Editing an antibody Fv against a META domain-containing protein

The target is a META domain-containing protein from Flavobacteriaceae.

Target sequence: MLFNATWELEYLSGPRIAFNGLFPDKKPQFSFNKETHKVEGNAGCNGYRADYTLDGNTISFGENGPTTMMYCGEGEQFFLNTMRKVNKYSIDADGKLNLMIGDVPMMRFKKVALEK

Starting Fv, numbered sequentially along each chain: VH: QVQLVQSGAEVKKPGASVKVSCKASGYIFEAFNIHWVRQAPGQGLEWMGTIFLIIDKTNYAQKFQGRVSMTRDTSTSTVYMELSSLRYEDTAVYYCARDGLSIDSSGSRLHPEPLAYWGQGTLVTVSS VL: QSVLTQPASVSGSPGQSITISCTGTSSDIGNYDYVSWYQQHPGKAPKLMIYEVSKRPSGVSSRFSGSKSGNTASLTISGLQAEDEADYYCFSLTSKGLEVFGGGTKLTVL

A model of the two together, with the target as the first chain:
């Protein structure tokens, strides 16, 4: 369910700017790699890579290492810090991924079609 | 249930500082922003600033830049607002408030509810 | 910075409908669907009545409704009751990520 999908951010709790203003270029996206136990994608304009652990509904992400070194504004900062603090996930009836702190949804992702 | 409990009333002299506390309970402290809003006697509500608990950031109203500091202590689930160089016109009730969150009836969208939960208020009186 | 303009007072009789306006600029109300309304009775903290222009929190009466047109948001209270007598404030996000209240409107129920 988490695997074989690319997850694109569509909601981020906290910022006082409309979502499109946070990520004017590219929305954060990532995929789970089952073999390496890493997520890979982007955090807005920098690359994103982190270790993950998974046990039932419990999930955590390790220290975020961007793969590029550009300043991308406040949206990336909120995204990266939130990824470090989430500890639970759910997938709702619409197939959307929620990353949560306890029972509080902090980020919501839609599934994006895989490109060839 | 969400509760925000503020420190008690204070009397200060002009030129002093005041630090008001806001202790949060009934929710995951770091998951929500906290705002500070004040109300002078017989006057309207005035937004002072927001502390973002997910990142190390504060936004202050321009009027208070240089005089206000908002901080947190995660170990006690408490935020603080400190206002320095007090003037008589700083006499007011000071509120902390937390955003809420709702899910629409379709379950497909999450909606922030700005300043949904309020502390009881703290009266700060500046007099000589 | 930005100021949201509300009438100082409005009045109505029990059972009537009234509307409270909140006028800003394109830098706040015009460009954002981030308008909320607060009710405040004397000596009490404000209560959120409307968020995102027109949405009601759980537990808020359907007699309260919100809308906006251009740079003006409106709170409408139908079927006025004595307990609706209070101060009402609009609130919005600004383009700089700052937030602002309107000046407040005193509603008197006659």
């Amino acid at each position: 369910m988490l695997f074989n999908a690319t997850w694109e951010l569509e909601y981020l709790s906290g910022p006082r700017i409309a979502f499109n203003g946070l990520f004017p270029d590219k929305k954060p996206q990532f995929s789970f790699n089952k073999e390496t136990h890493k997520v890979e994608g982007n955090a807005g304009c920098n690359g994103y890579r982190a270790d993950y652990t998974l046990d039932g509904n419990t999930i955590s992400f390790g220290e975020n290492g961007p793969t590029t070194m550009m300043y991308c504004g406040e949206g990336e900062q909120f995204f990266l810090n939130t990824m470090r603090k989430v500890n639970k996930y759910s997938i709702d009836a619409d197939g959307k991924l929620n990353l949560m702190i306890g029972d509080v949804p902090m980020m919501r992702f839609k599934k994006v079609a895989l490109e060839k | 249930q969400v509760q925000l409990v503020q420190s008690g009333a204070e009397v200060k002299k002009p030129g002093a500082s005041v630090k008001v506390s806001c202790k949060a309970s009934g929710y995951i402290f770091e998951a929500f922003n906290i705002h500070w809003v004040r109300q002078a006697p017989g006057q309207g509500l005035e937004w002072m600033g927001t502390i973002f608990l997910i990142i190390d950031k504060t936004n202050y109203a321009q009027k208070f830049q240089g005089r206000v500091s908002m901080t947190r202590d995660t170990s006690t689930s408490t935020v603080y607002m400190e206002l320095s160089s007090l003037r008589y016109e700083d006499t007011a009730v000071y509120y902390c408030a937390r955003d809420g969150l709702s899910i629409d009836s379709s379950g497909s969208r999450l909606h922030p509810e700005p300043l949904a939960y309020w502390g009881q208020g703290t009266l700060v009186t500046v007099s000589s | 910075q930005s100021v949201l303009t509300q009438p100082a007072s409005v009045s109505g009789s029990p059972g009537q409908s009234i509307t409270i306006s909140c006028t800003g600029t394109s830098s706040d109300i015009g460009n954002y669907d981030y308008v909320s309304w607060y009710q405040q009775h004397p000596g009490k903290a404000p209560k959120l009545m409307i968020y995102e222009v027109s949405k009601r929190p759980s537990g808020v009466s359907s007699r309260f409704s919100g809308s906006k047109s251009g740079n003006t948001a409106s709170l409408t209270i139908s079927g006025l009751q004595a307990e609706d007598e209070a101060d009402y404030y609009c609130f919005s996000l600004t383009s700089k990520g700052l937030e602002v209240f309107g000046g407040g409107t005193k509603l008197t129920v006659l």

All structures and binding outcomes here are predictions from modeled complexes, not measurements.

1. According to the prediction, VH p.Phe32Tyr, p.Ser108Asp and p.Arg109Gln together make the binder far worse at holding the target. VH Phe32 originally packs against target Val104, while VH Ser108 makes a backbone hydrogen bond to target Arg108, which VH Arg109 only grazes. The mutant cannot be placed reliably, so the cause is unresolved.

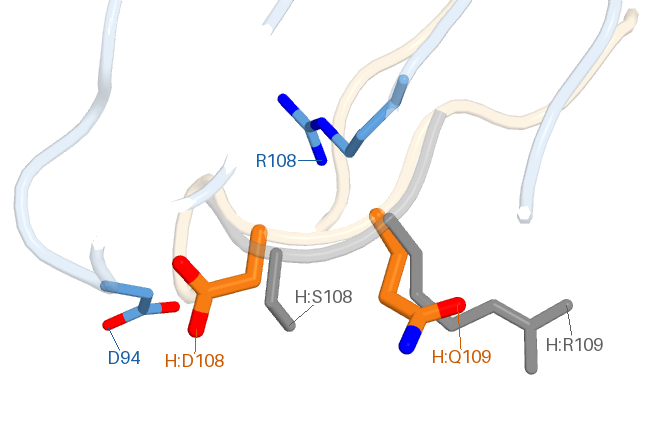
VH p.Ser108Asp and p.Arg109Gln near target Asp94 and Arg108, with old side chains gray, new ones orange and target residues blue. These views use one predicted model apiece and draw its polar contacts as dashes; the discussion ignores those that don't recur across predictions.

2. As a result of VH p.Phe32Pro, p.Asp99Lys and p.Leu110Tyr, predicted affinity falls sharply. The original residues respectively touch target Val104, form a salt bridge with target Arg16, and pack against target Tyr11, Pro105 and Arg108. No dependable pose emerges. Lysine facing arginine plausibly repels, though proline could also distort CDR-H1.

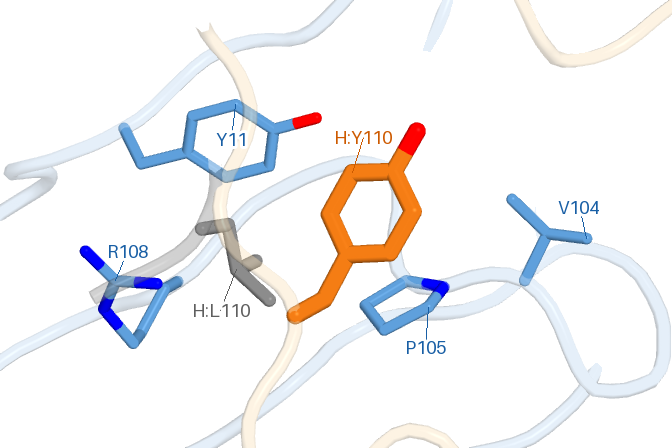
VH p.Leu110Tyr with target Tyr11, Val104, Pro105 and Arg108.

3. The binder bearing VH p.Asn33Asp, VH p.His35Thr and VL p.Tyr34Phe is expected to engage less tightly than the parent sequence. VH Asn33 normally hydrogen-bonds to the target Gly14 backbone. VH His35 packs and hydrogen-bonds with target Arg16, which VL Tyr34 brushes. Threonine may be too short to substitute, but the mutant's placement is uncertain.

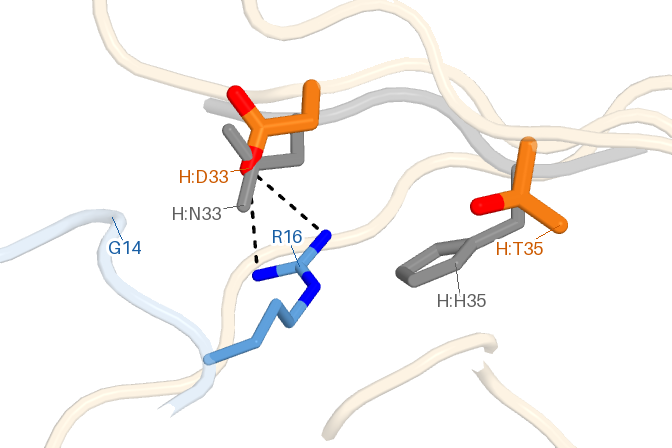
VH p.Asn33Asp and p.His35Thr with target Gly14 and Arg16.

4. The edits are VH p.Arg109Glu, VH p.Leu115Pro and VL p.Leu93Phe, and the modeled hold is much looser. Of the original residues, only VL Leu93 makes substantial contact, against target Arg16. A ring might crowd that spot, or proline might bend CDR-H3; without a trustworthy pose we cannot tell.

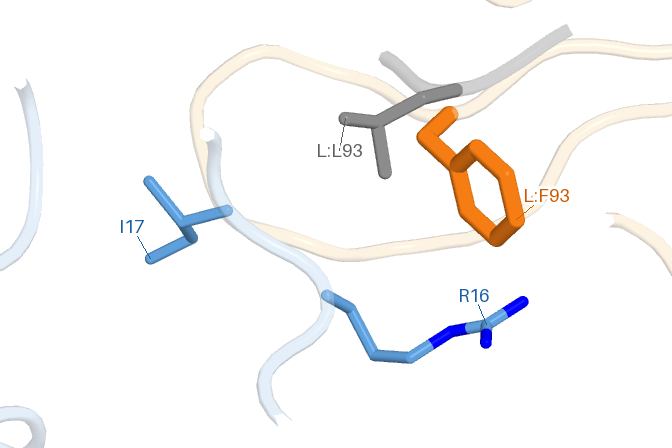
VL p.Leu93Phe with target Arg16 and Ile17.

5. For VH p.Asp104Ser, VH p.His111Gln and VL p.Glu99Asp, computed binding is higher, and this mutant becomes the parent sequence. Neither VH position contacts the target steadily before or after. In CDR-L3, the shorter acid keeps the salt bridge to target Arg16. These contacts do not explain the gain, and no single edit can claim it.

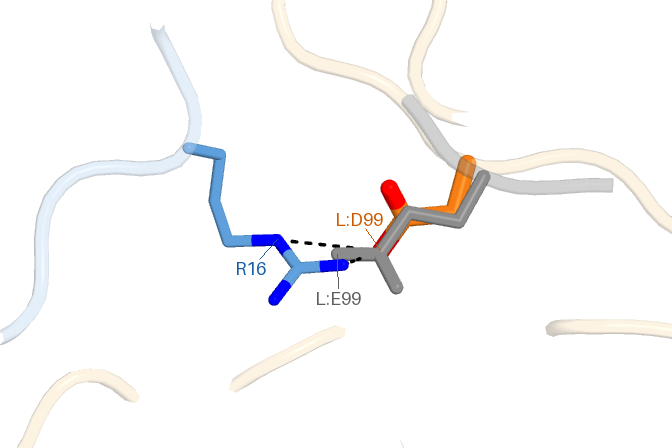
VL p.Glu99Asp with target Arg16.

6. The prediction has VH p.Ile28Val, p.Phe52Ser and p.Ile54Val making the binder much worse at holding the target. In the parent sequence, VH Ile28 covers target Ile101, Gly102 and Val104; VH Phe52 meets target Arg16 and Phe78; and VH Ile54 meets target Phe78, Thr82 and Lys85. The mutant has no reliable pose, but losing the aromatic ring is a reasonable suspect.

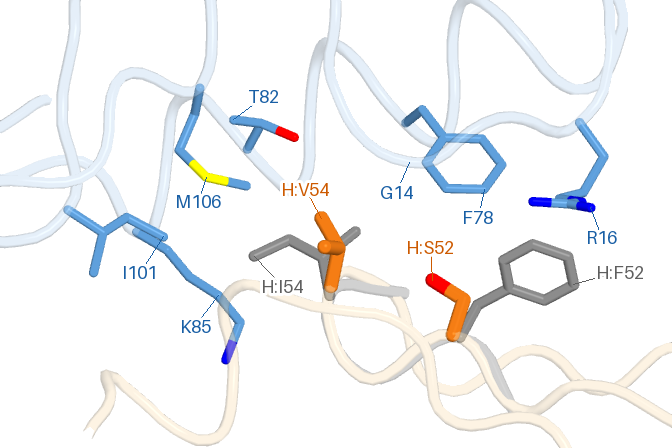
VH p.Ile54Val and p.Phe52Ser laid onto the earlier pose, with target residues including Arg16, Phe78, Thr82 and Lys85.

7. With VH p.Ile28Thr, predicted affinity roughly holds, and the parent sequence stays. Isoleucine packs against target Ile101, Gly102 and Val104, whereas the smaller, polar threonine only skims target Ile101 and Val104. This CDR-H1 contact apparently contributes little.

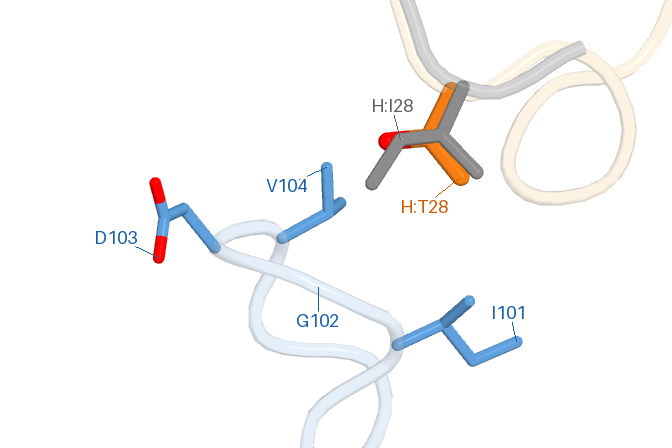
VH p.Ile28Thr with target Ile101, Gly102, Asp103 and Val104.

8. The binder bearing VH p.Glu113Gly is predicted to engage far more tightly than the parent sequence, and replaces it. The glutamate has no steady target contact, but glycine makes a backbone hydrogen bond to target Arg16. Its flexibility probably lets CDR-H3 settle differently. The gain comes despite three losses: VH Leu101 leaves target Pro105, and VH Ser108 and Leu110 give up their bond and packing, respectively, with target Arg108.

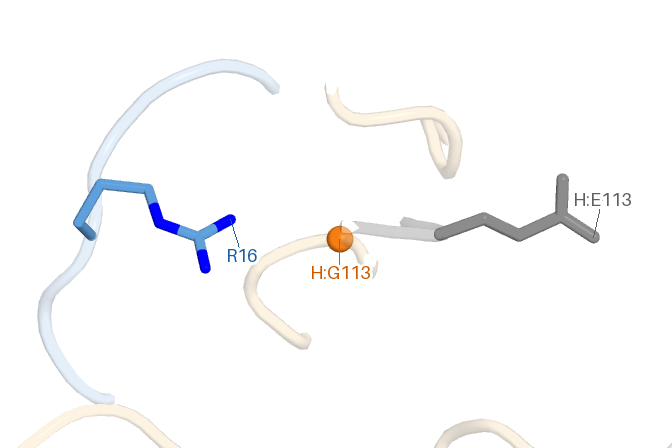
VH p.Glu113Gly with target Arg16.

9. The edits are VH p.Ile54Val, VH p.Ser102Ile and VL p.Gly97Asn; the modeled hold is about the same, and none is kept. VH position 54 trades target Phe78 and Lys85 for Asn81 and Thr82. VH Ile102 reaches target Pro105, where serine had no steady partner. VL Asn97 goes beyond glycine's glancing contacts, packing against target Ile17 and hydrogen-bonding to the target Ala18 backbone. Extra contacts need not bring a net gain.

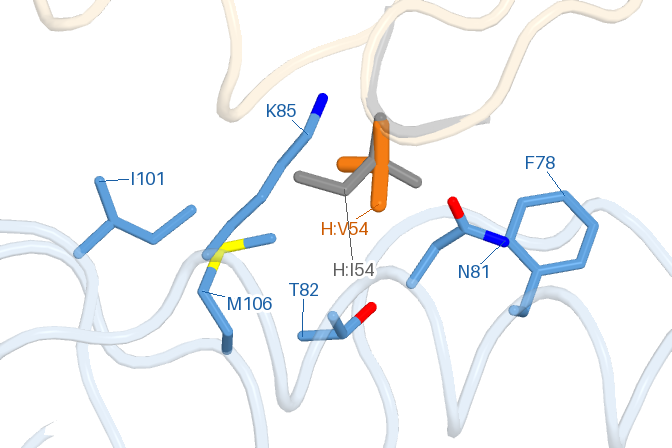
VH p.Ile54Val with target residues including Phe78, Asn81, Thr82 and Lys85.

10. For VH p.Ala31Gly, VH p.Ser102Gly and VL p.Tyr32Val, computed binding is much lower. VH position 31 loses its packing against target Val104 and Met106, VL position 32 leaves target Ala18, and VH Gly102 merely brushes target Tyr11. The pose shifts, adding contacts at target Asn81 and Tyr11 but breaking others, including the VH Gly113 bond to target Arg16. The trimmed side chains may have helped seat the Fv.

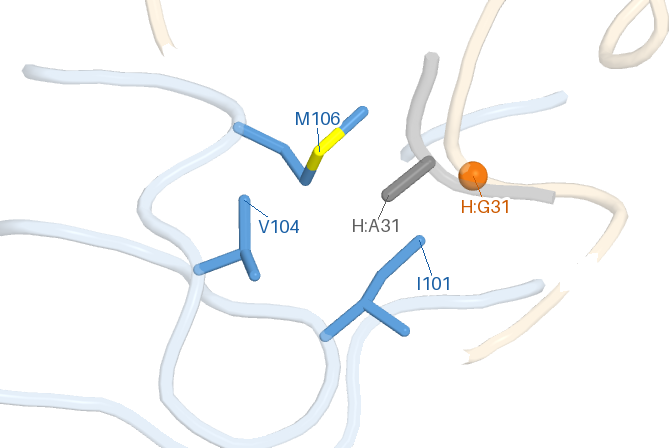
VH p.Ala31Gly with target Ile101, Val104 and Met106.

11. According to the prediction, VH p.Glu30Asp, p.Leu110Tyr and p.Pro112Ile make the binder worse at holding the target. VH Asp30 picks up a faint contact with target Lys85, and VH Ile112 adds target Ile17 to proline's contact with target Arg16. However, VH Tyr110 only grazes target Tyr11, where leucine packed against both Tyr11 and Phe19, and VH Phe52 leaves target Gly14 and Pro15. The lost packing probably outweighs the additions.

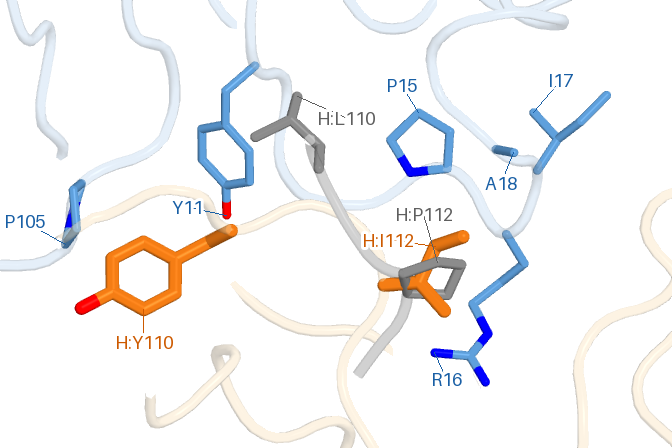
VH p.Leu110Tyr and p.Pro112Ile, with the old binder laid onto the new pose, near target residues including Tyr11, Arg16 and Ile17.

12. Following VH p.His35Asp, p.Phe52Leu and p.Ile103Val, predicted affinity drops steeply. Despite its complementary charge, VH Asp35 makes only marginal contact with target Arg16, against which histidine packed. VH Leu52 keeps target Arg16 and Phe78 but loses Gly14 and Pro15. VH Val103 newly brushes target Tyr11, and the VH Gly113 hydrogen bond disappears. The two rings seem to provide a fit that smaller side chains cannot.

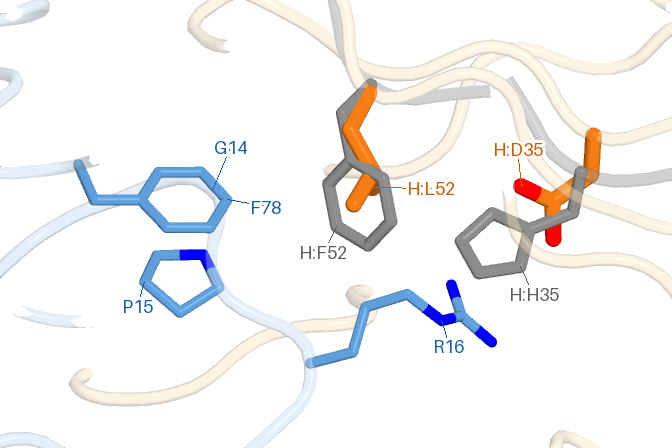
VH p.Phe52Leu and p.His35Asp with target Gly14, Pro15, Arg16 and Phe78.

13. The binder bearing VH p.Ala31Val, p.Leu110Phe and p.Pro112Ile is expected to engage about as tightly as the parent sequence, which stays. VH Val31 keeps target Met106 and swaps Val104 for Ile101. VH Phe110 loses target Phe19 but packs against target Tyr11 and makes a backbone hydrogen bond to it. VH Ile112 again spans target Arg16 and Ile17. With a bond gained at target Asn81 and packing lost at target Gly14 and Ala18, the exchanges may simply cancel.

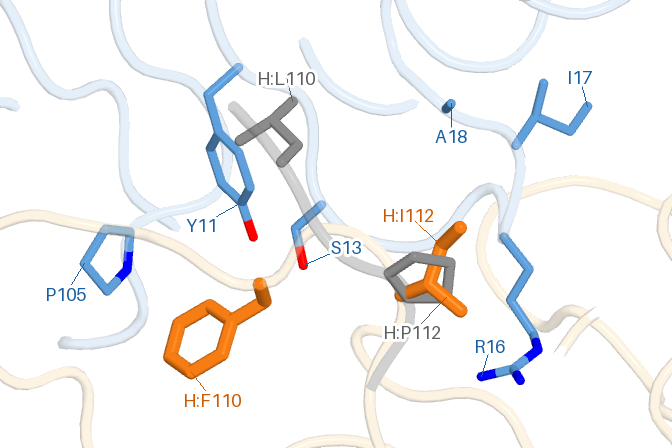
VH p.Leu110Phe and p.Pro112Ile, with the old binder laid onto the new pose, near target residues including Tyr11, Arg16 and Ile17.

14. The edit is VH p.Ala31Glu, and the modeled hold is far looser. Alanine sits against target Val104 and Met106, and the mutant yields no convincing pose. Since valine was accommodated in mutant 13, this nonpolar patch probably objects to glutamate's charge or length.

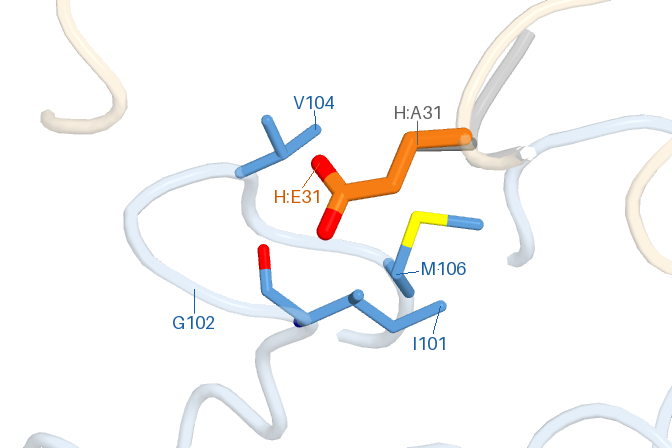
VH p.Ala31Glu laid onto the earlier pose, with target Ile101, Gly102, Val104 and Met106.

15. For VL p.Asp99Ala, computed binding is much lower. Alanine cannot replace the salt bridge to target Arg16, and the complex no longer models dependably. Both glutamate and aspartate make that bridge, so the negative charge appears to be what matters.

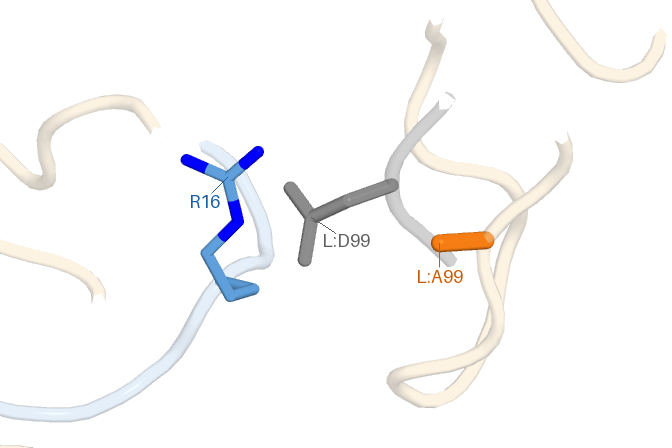
VL p.Asp99Ala with target Arg16.

16. According to the prediction, VH p.Arg109Lys leaves the binder no better or worse at holding the target, and it is not kept. Neither side chain has a steady target contact, although VH Pro112 gains packing against target Ile17. A swap that preserves charge away from the interface seems to matter little.

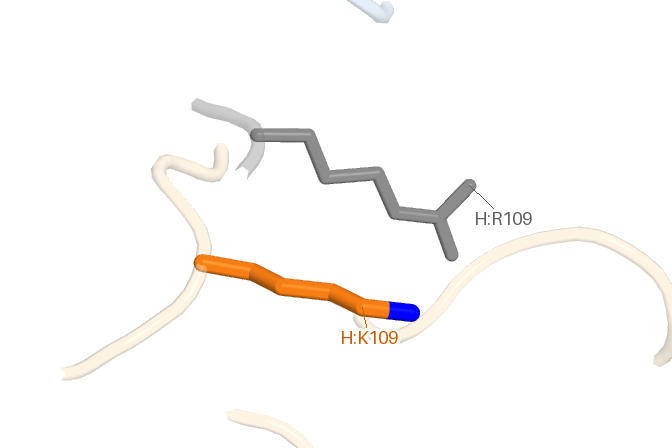
VH p.Arg109Lys, with the old binder laid onto the new pose and no target residue close enough to draw.

The best design overall is mutant 8, carrying VH p.Asp104Ser, p.His111Gln and p.Glu113Gly with VL p.Glu99Asp. It is predicted to bind far better than the starting Fv, with moderate confidence in the modeled interface.

Final sequence: VH: QVQLVQSGAEVKKPGASVKVSCKASGYIFEAFNIHWVRQAPGQGLEWMGTIFLIIDKTNYAQKFQGRVSMTRDTSTSTVYMELSSLRYEDTAVYYCARDGLSISSSGSRLQPGPLAYWGQGTLVTVSS VL: QSVLTQPASVSGSPGQSITISCTGTSSDIGNYDYVSWYQQHPGKAPKLMIYEVSKRPSGVSSRFSGSKSGNTASLTISGLQAEDEADYYCFSLTSKGLDVFGGGTKLTVL

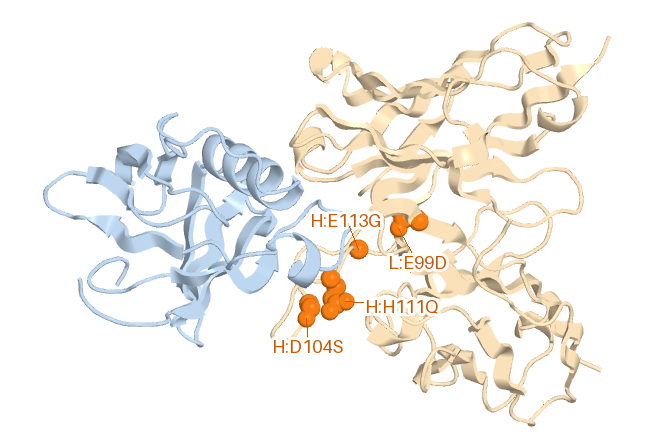
The final complex, with the target pale blue, the binder pale orange and side chains that differ from the start as orange spheres.

The predictions favor a binder built around target Arg16: acids at VH 99 and VL 99, VH His35 and Phe52 packed against it, and VH Gly113 offering a backbone hydrogen bond. Single edits support the glycine and the VL acid; evidence for the others comes from combined edits.

Around that center, the models favor a small nonpolar residue at VH 31 against target Val104 and Met106, and leucine or perhaps phenylalanine at VH 110 against target Tyr11. The best design also sets VH Ile54 and Ile55 against target Phe78, pairs VH Lys57 with target Glu74, and rests VL Tyr32 and Tyr34 on target Ala18. VH 28 tolerates threonine, and VH 109 lysine. Avoid glutamate at VH 31 and loss of either acid beside target Arg16, and be wary of shrinking the rings that pack against it.